Designing a minibinder against a DUF4783 domain

The surface covered by the binder was a face of beta strands, with its bordering loops, on a DUF4783 domain-containing protein from the Bacteroidota/Chlorobiota group. Tyrosines and other uncharged side chains made up much of it. All structures and binding outcomes here were computed, and none was measured.

Target sequence: MKTIHKSIILFGLLSLLAGAQISNFSSGGRKQAKNPDPITAFKEIESGIKHADPAGFSKYLSENSYLSLPNGVTGYFSSNQSFYILKDFFKTFIPVTFSFTIPAGSKETVATGALVFESKGKRENATVYIALTYEGTTWRITQFMVN

Starting binder, 66 residues: EKDLIPLEPFRIFMRERKGKEGKNLTRREIYRELKQKYNLSDKNTREIAKMASEFLRALRLQQARQ

Predicted starting complex, target first:
């Protein structure tokens, strides 16, 4: 069944983008308003990666997240798609160690971390790249890359 | 309607930069490199260069603290 092609995924993503585009004006109209510190989100993501458990950060998955993984998965995905993609990814690319390398006091909305994972009985290194965007009332992962 | 930005060039660019994080590239230099290498629209090239610049800055700041 090849009806699950990129145009179906694109259609769902486009609908969500239109809605998100309209709701983002509030930040532009109130320059004094500030987003909460993203550090809690990064710490929960860090823990989820350390434990091979995307349930630990699934509440941060965006309805339009860019994922790029060494198993060949690349593209834009809904939060539900991203969850199962990452769950499957961690079954075969088993984290051994992981930590973000950006200090906890940082206000940055992007972070990188050093990942050691096991795949096919061999340990390998990668860098994890996470970008957060504040959407509505919570931080959302908009890029999740393992390179 | 907004087109999705093809981010495979960004992934390749960051992979090729692995181990070279000490070299400080400006967003303009990244833009030029991407534009030469890929057939992307000017808008898409700008967005990818922005993302790459942000992540390279994060990596460079990390290294400077060590």
């Amino acid at each position: 069944m090849k009806t699950i092609h990129k145009s179906i995924i694109l259609f769902g993503l486009l609908s969500l983008l239109a809605g998100a585009q309209i709701s983002n004006f509030s930040s532009g109209g109130r320059k004094q308003a500030k987003n909460p510190d993203p550090i809690t989100a990064f710490k929960e993501i860090e823990s989820g990666i350390k434990h091979a458990d995307p349930a630990g950060f699934s509440k941060y998955l965006s309805e339009n997240s860019y994922l790029s993984l060494p198993n060949g998965v690349t593209g834009y995905f809904s939060s539900n798609q991203s969850f199962y993609i990452l769950k499957d990814f961690f079954k075969t690319f088993i984290p051994v160690t992981f930590s973000f390398t950006i200090p906890a006091g940082s206000k940055e909305t992007v972070a990188t971390g050093a990942l050691v994972f096991e795949s096919k009985g061999k340990r390998e290194n990668a860098t994890v790249y996470i970008a957060l965007t504040y959407e509505g009332t919570t931080w959302r992962i908009t890029q999740f890359m393992v390179n | 309607e907004k087109d999705l930005i093809p981010l495979e060039p960004f992934r390749i660019f960051m992979r090729e930069r692995k181990g070279k994080e000490g070299k400080n590239l400006t967003r303009r230099e990244i833009y030029r490199e991407l534009k030469q290498k890929y057939n992307l629209s000017d808008k898409n090239t700008r967005e990818i260069a922005k993302m790459a610049s942000e992540f390279l800055r994060a990596l460079r700041l990390q290294q400077a603290r060590q």

The binder met this face with its N-terminal loop, helix 1 and helix 3. A script chose the changes, all in the binder, and each step was built on and compared with the current lead, initially the starting design. Target residues are labelled as such throughout.

Step 1 combined E8T, F10I and Q62M. In helix 1, E8 had grazed target Y66 and T74, and F10 had rested on target M145; Q62 in helix 3 had hydrogen-bonded to target T101. Modeling suggested that the binder lost affinity. It could not be placed reliably, perhaps because methionine cannot replace glutamine's hydrogen bonds.

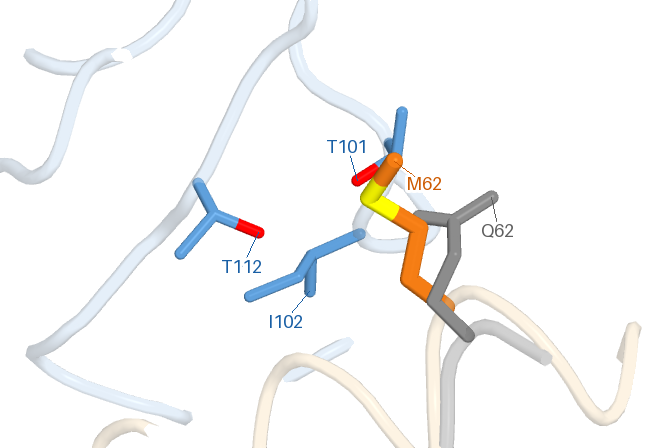
Q62M is overlaid on the earlier pose near target T101, I102 and T112, with the old side chain gray, the new one orange and target residues blue. Each close-up shows one of several predicted models, with close polar atoms joined by dashes; the text goes by what most predictions agree on, which may be fewer bonds.

Step 2 made M51K, A58L, L59N and R65I in helix 3. M51 had touched target Q143, A58 had brushed target V110, L59 had met target T112 and Y129, and R65 had reached target P103. The variant was predicted to bind the target worse. Its position was uncertain; making two nonpolar contact residues polar may have contributed.

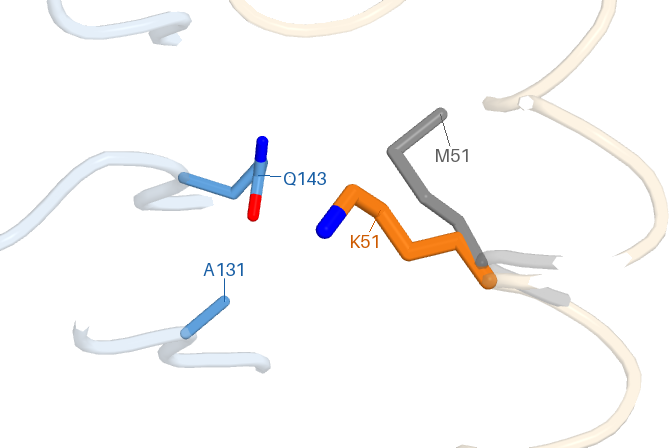
M51K is overlaid on the earlier pose beside target A131 and Q143.

Step 3 paired K2Y, at a loop position without lasting contact, with R57L, where the helix 3 arginine had formed a salt bridge to target E108. The pair was predicted to weaken binding. No dependable complex emerged, possibly because leucine cannot pair with a charge.

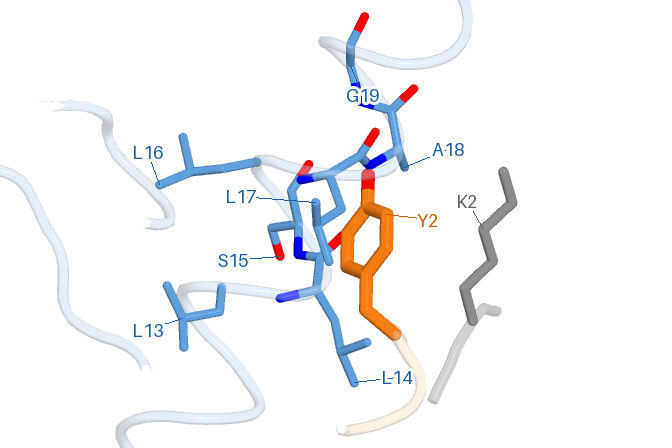
K2Y is overlaid on the earlier pose near target residues L13 to G19.

Step 4 introduced L4K, I5L, R15L and E54K. L4 had leaned on target Y76, and I5 had made a backbone hydrogen bond to it. R15 in helix 1 and E54 in helix 3 had only skimmed target N147 and V110, respectively. With these swapped in, the design ended up a far stronger predicted binder and became the current lead. In a shifted pose, K4 met target N64 and Y76, L5 kept the backbone bond, and L15 and K54 settled against target N147 and V110. Q62 gained a hydrogen bond to the backbone of target G113. Closer packing, and removing an acid near target E108, plausibly helped, though no change was isolated.

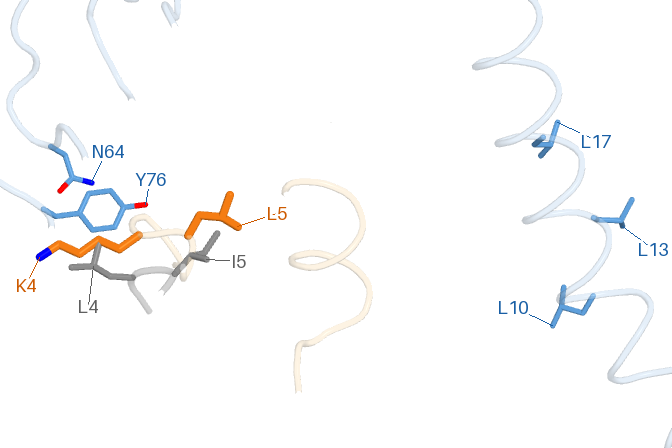
L4K and I5L are shown with target N64, Y76 and nearby leucines.

Step 5 tried K4R, K54R, R57E and L59V. K4 had lain against target N64 and Y76, K54 against target V110, and L59 loosely against target T112, T127 and Y129; R57 had paired with target E108. The modelled complex formed far less readily. R4 hydrogen-bonded to target N64, R54 took over the salt bridge, V59 met target T127 and E57 held no contact. The pose moved, taking F55 off target V110, I130 and A131, which may have outweighed the new polar bonds.

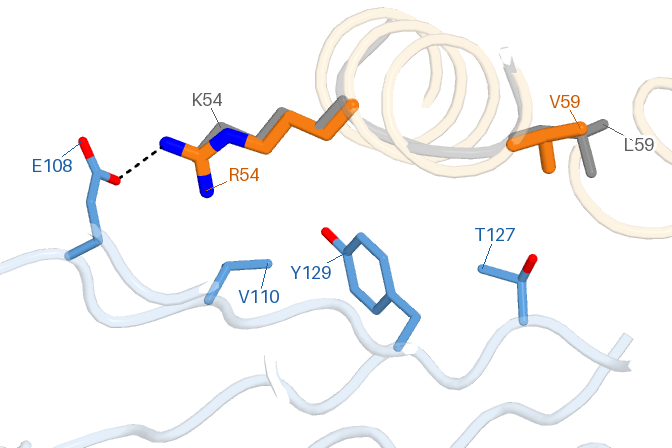
K54R and L59V are shown with target E108, V110, T127 and Y129, the old binder overlaid on the new pose.

Step 6 made K4L, L5S, F55S and Q62R. K4 and L5 had held target Y76, F55 in helix 3 had covered target V110, T112 and Y129 to A131, and Q62 had hydrogen-bonded to target T112 and G113. Predicted binding got much worse. No trustworthy pose remained. Serine would leave the phenylalanine's broad patch largely uncovered, one likely cost among several.

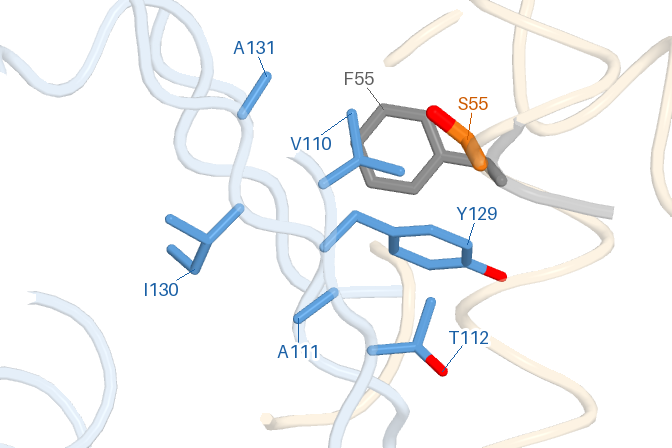
F55S is overlaid on the earlier pose against target V110 to T112 and Y129 to A131.

Step 7 paired M14L in helix 1 with R65A. M14 had rested on target Y129 and R65 on target T101. Modeling suggested a gain in affinity, and both changes were kept. L14 stayed on the tyrosine, while A65 only brushed the threonine. A58 gained a backbone hydrogen bond to target T112, and M51 left target Q143. The less flexible leucine may have suited the ring, or alanine may have let helix 3 settle closer.

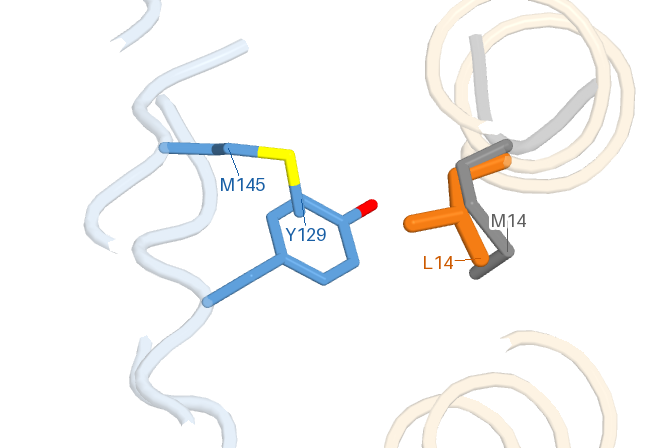
M14L is shown beside target Y129 and M145.

Step 8 combined L7M and E21K. L7 in helix 1 had sat against target Y66 and Y76, whereas E21, in a loop, had no regular partner. This variant was predicted to bind the target better and became the current lead. M7 kept both tyrosines and also reached target Q143, and F55 picked up target T112. K21 stayed clear, so methionine's longer reach seemed the likelier explanation, though it was not tested alone.

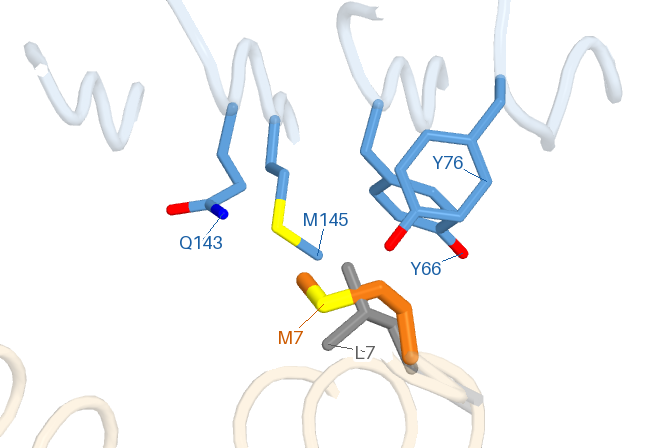
L7M is shown among target Y66, Y76, Q143 and M145.

Step 9 made K54N and L59G. K54 had lain on target V110, and L59 had lightly touched target T112 and T127. The changes greatly weakened predicted binding. N54 still met the valine, but G59 held nothing. R57 and A58 gained contacts around target E108, while A58 lost its bond to target T112 and L61 left target P103. Both new residues favor helices less, so helix 3 may have loosened.

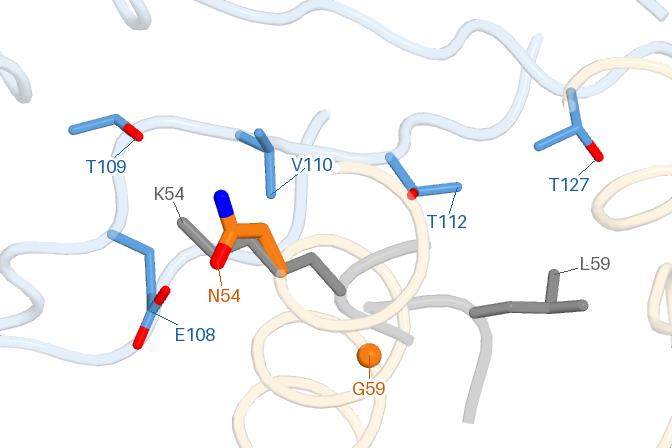
K54N and L59G are shown near target E108, V110, T112 and T127.

Step 10 introduced F10L, G19N and R32E. F10 had touched target Y129 and M145; G19 in a loop and R32 in helix 2 had no lasting contacts. The result was a stronger predicted binder, and all three were carried forward. L10 touched only target M145, which F55 now also reached while leaving target T112. The smaller leucine may have made room for F55, although the other two changes could have mattered.

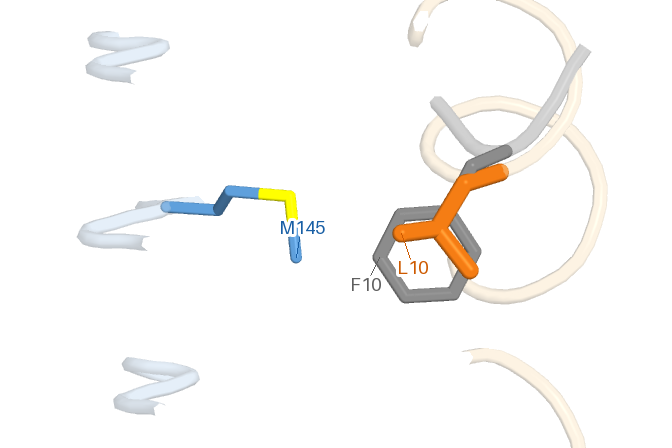
F10L is shown beside target M145, the old binder overlaid on the new pose.

Step 11 tried R46A and K50H, at helix 3 positions without persistent target contact. The complex was predicted to form far less readily. Its arrangement was uncertain, and the contacts did not explain why.

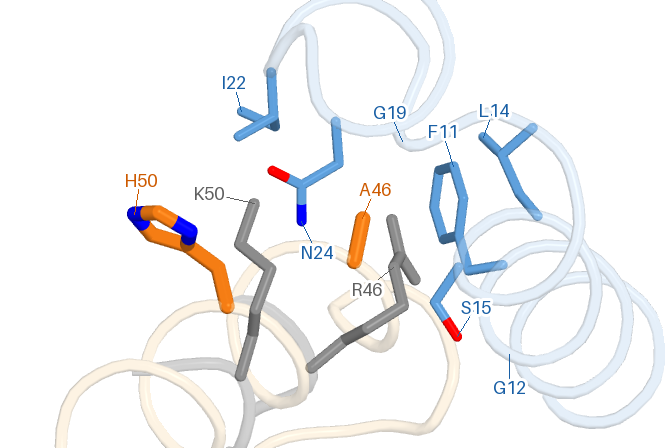
K50H and R46A are overlaid on the earlier pose near target F11, S15, I22 and N24.

Step 12 paired K35N with Q62R. K35 in helix 2 had no target partner, while Q62 had nestled among target T101 and T112 to A114, bonding to target T112 and G113. Computed binding got much worse. The binder took a different pose, with neither new residue in regular contact. Arginine was probably a poor fit for a site suited to a shorter, neutral amide.

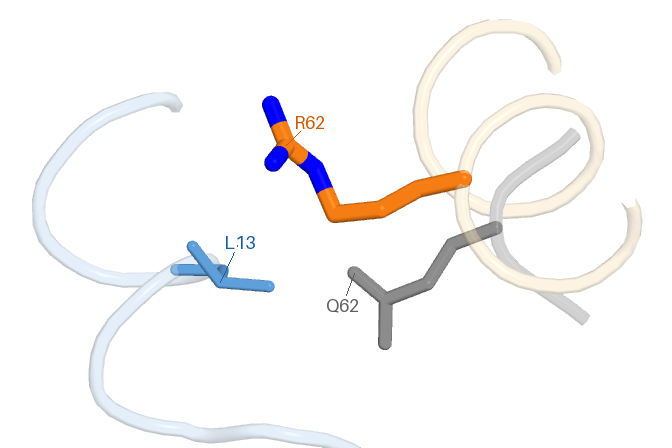
Q62R is shown with target L13, the old binder overlaid on the new pose.

Step 13 combined E1H, L10V, K50S and F55T. E1 and K50 had no stable contacts, L10 had touched target M145, and F55 had spanned target V110, Y129 to A131 and M145. Modeling suggested a large loss of affinity. The binder found no reliable placement, plausibly because valine and threonine were too short to fill the space around the methionine.

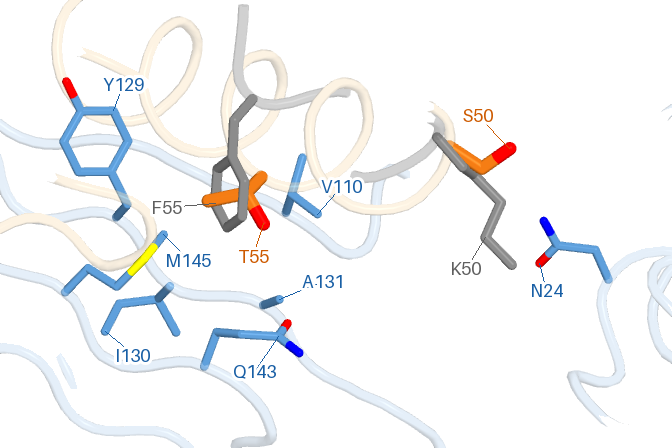
F55T and K50S are overlaid on the earlier pose near target N24, V110, Y129, A131 and M145.

Step 14 made L14H, D42S and E47D. L14 had rested on target Y129, and the two helix 3 acids had no steady partners. The variant was predicted to bind far worse. Its pose was unresolved; polar histidine may have been a poor substitute for leucine against the ring.

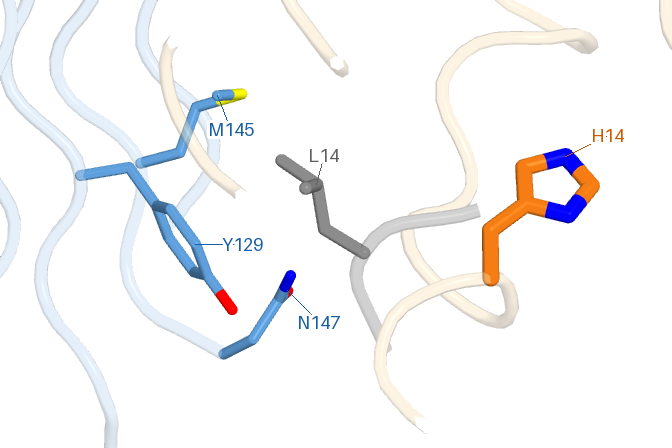
L14H is overlaid on the earlier pose beside target Y129, M145 and N147.

Step 15 tried L14F and L15K, where the leucines had met target Y129 and N147, respectively. The pair sharply weakened predicted binding. In a shifted pose, F14 touched target Y129, M145 and N147 and made a backbone hydrogen bond to the tyrosine. However, K15 and the binder's loop residue K18 both lost target N147. The larger ring or the new charge may have dislodged this end of helix 1.

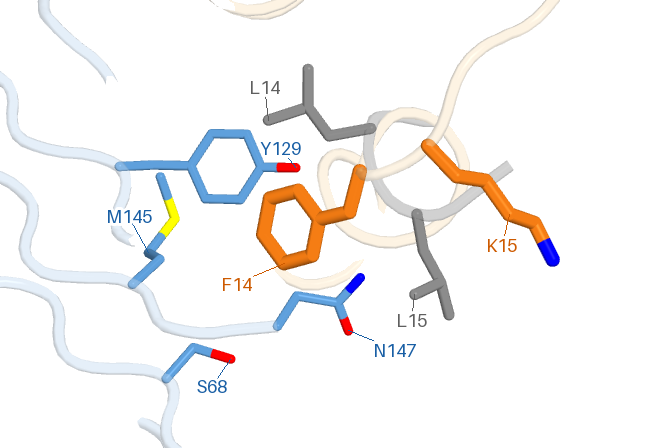
L14F and L15K are shown with target S68, Y129, M145 and N147.

Step 16 paired M7R with E47F. M7 had lain against target Y66, Y76 and Q143, while E47 had no lasting contact. The design ended up a far weaker predicted binder. No convincing pose was found, perhaps because the largely uncharged site could not accommodate arginine's charge.

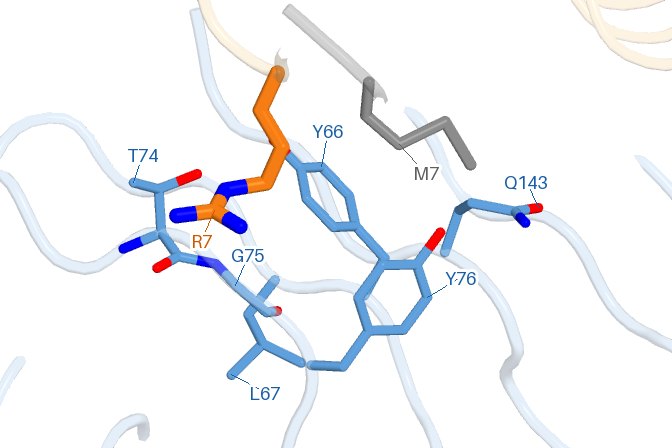
M7R is overlaid on the earlier pose among target Y66, Y76 and Q143.

Step 17 restored two starting residues with M7L and L14M. M7 had touched target Y66, Y76 and Q143, and L14 target Y129. The modelled complex formed far less readily. L7 lost target Y76, M14 spread to target M145 and N147, and R11 met target S68, but F55 came off target V110, I130 and A131. Side-chain shape in helix 1 seemed to affect how helix 3 sat.

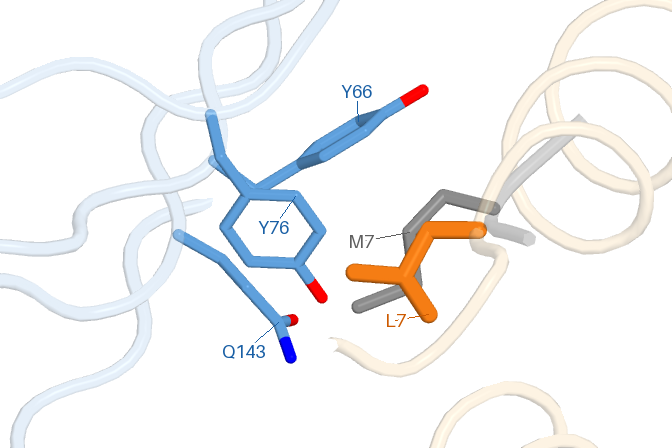
M7L is shown with target Y66, Y76 and Q143.

The best design overall came from step 10, with a confidently modelled interface and far better predicted binding than the start. It carried L4K, I5L, L7M, F10L, M14L, R15L, G19N, E21K, R32E, E54K and R65A.

Final binder: EKDKLPMEPLRIFLLERKNKKGKNLTRREIYEELKQKYNLSDKNTREIAKMASKFLRALRLQQAAQ

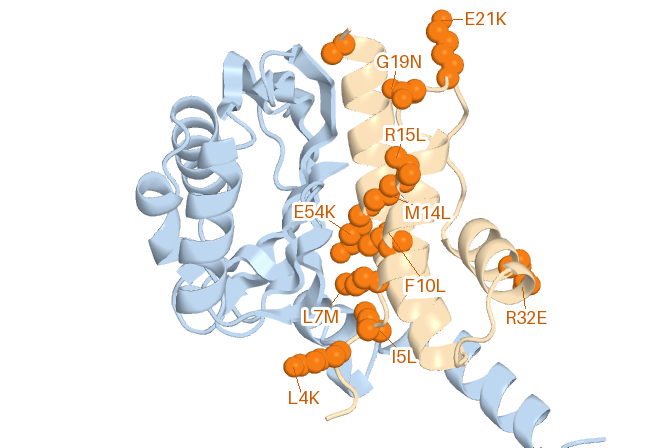
The whole final complex is shown with the target pale blue, the binder pale orange and side chains that differ from the start as orange spheres.

Although changes always came in groups, the predictions favored a nonpolar center with hydrogen bonds at its edges. F55 supplied a large aromatic side chain over target V110, Y129 to A131 and M145. Flexible M7 suited target Y66, Y76 and Q143, and leucines at binder positions 10, 14 and 15 suited target M145, Y129 and N147, respectively. At the edges, K4 and the L5 backbone held target Y76, K18 held target N147, K54 lay on target V110 and L61 on target P103. The neutral amide of Q62 bonded to target T112 and G113, supported by the backbone of small A58.

The predictions disfavored variants with small polar residues at binder position 55, arginine at 7 or 62, beta-branched residues at 10, rings at 14, or glycine at 59. Extra contacts were no guarantee of better predicted binding, particularly when F55 left its patch.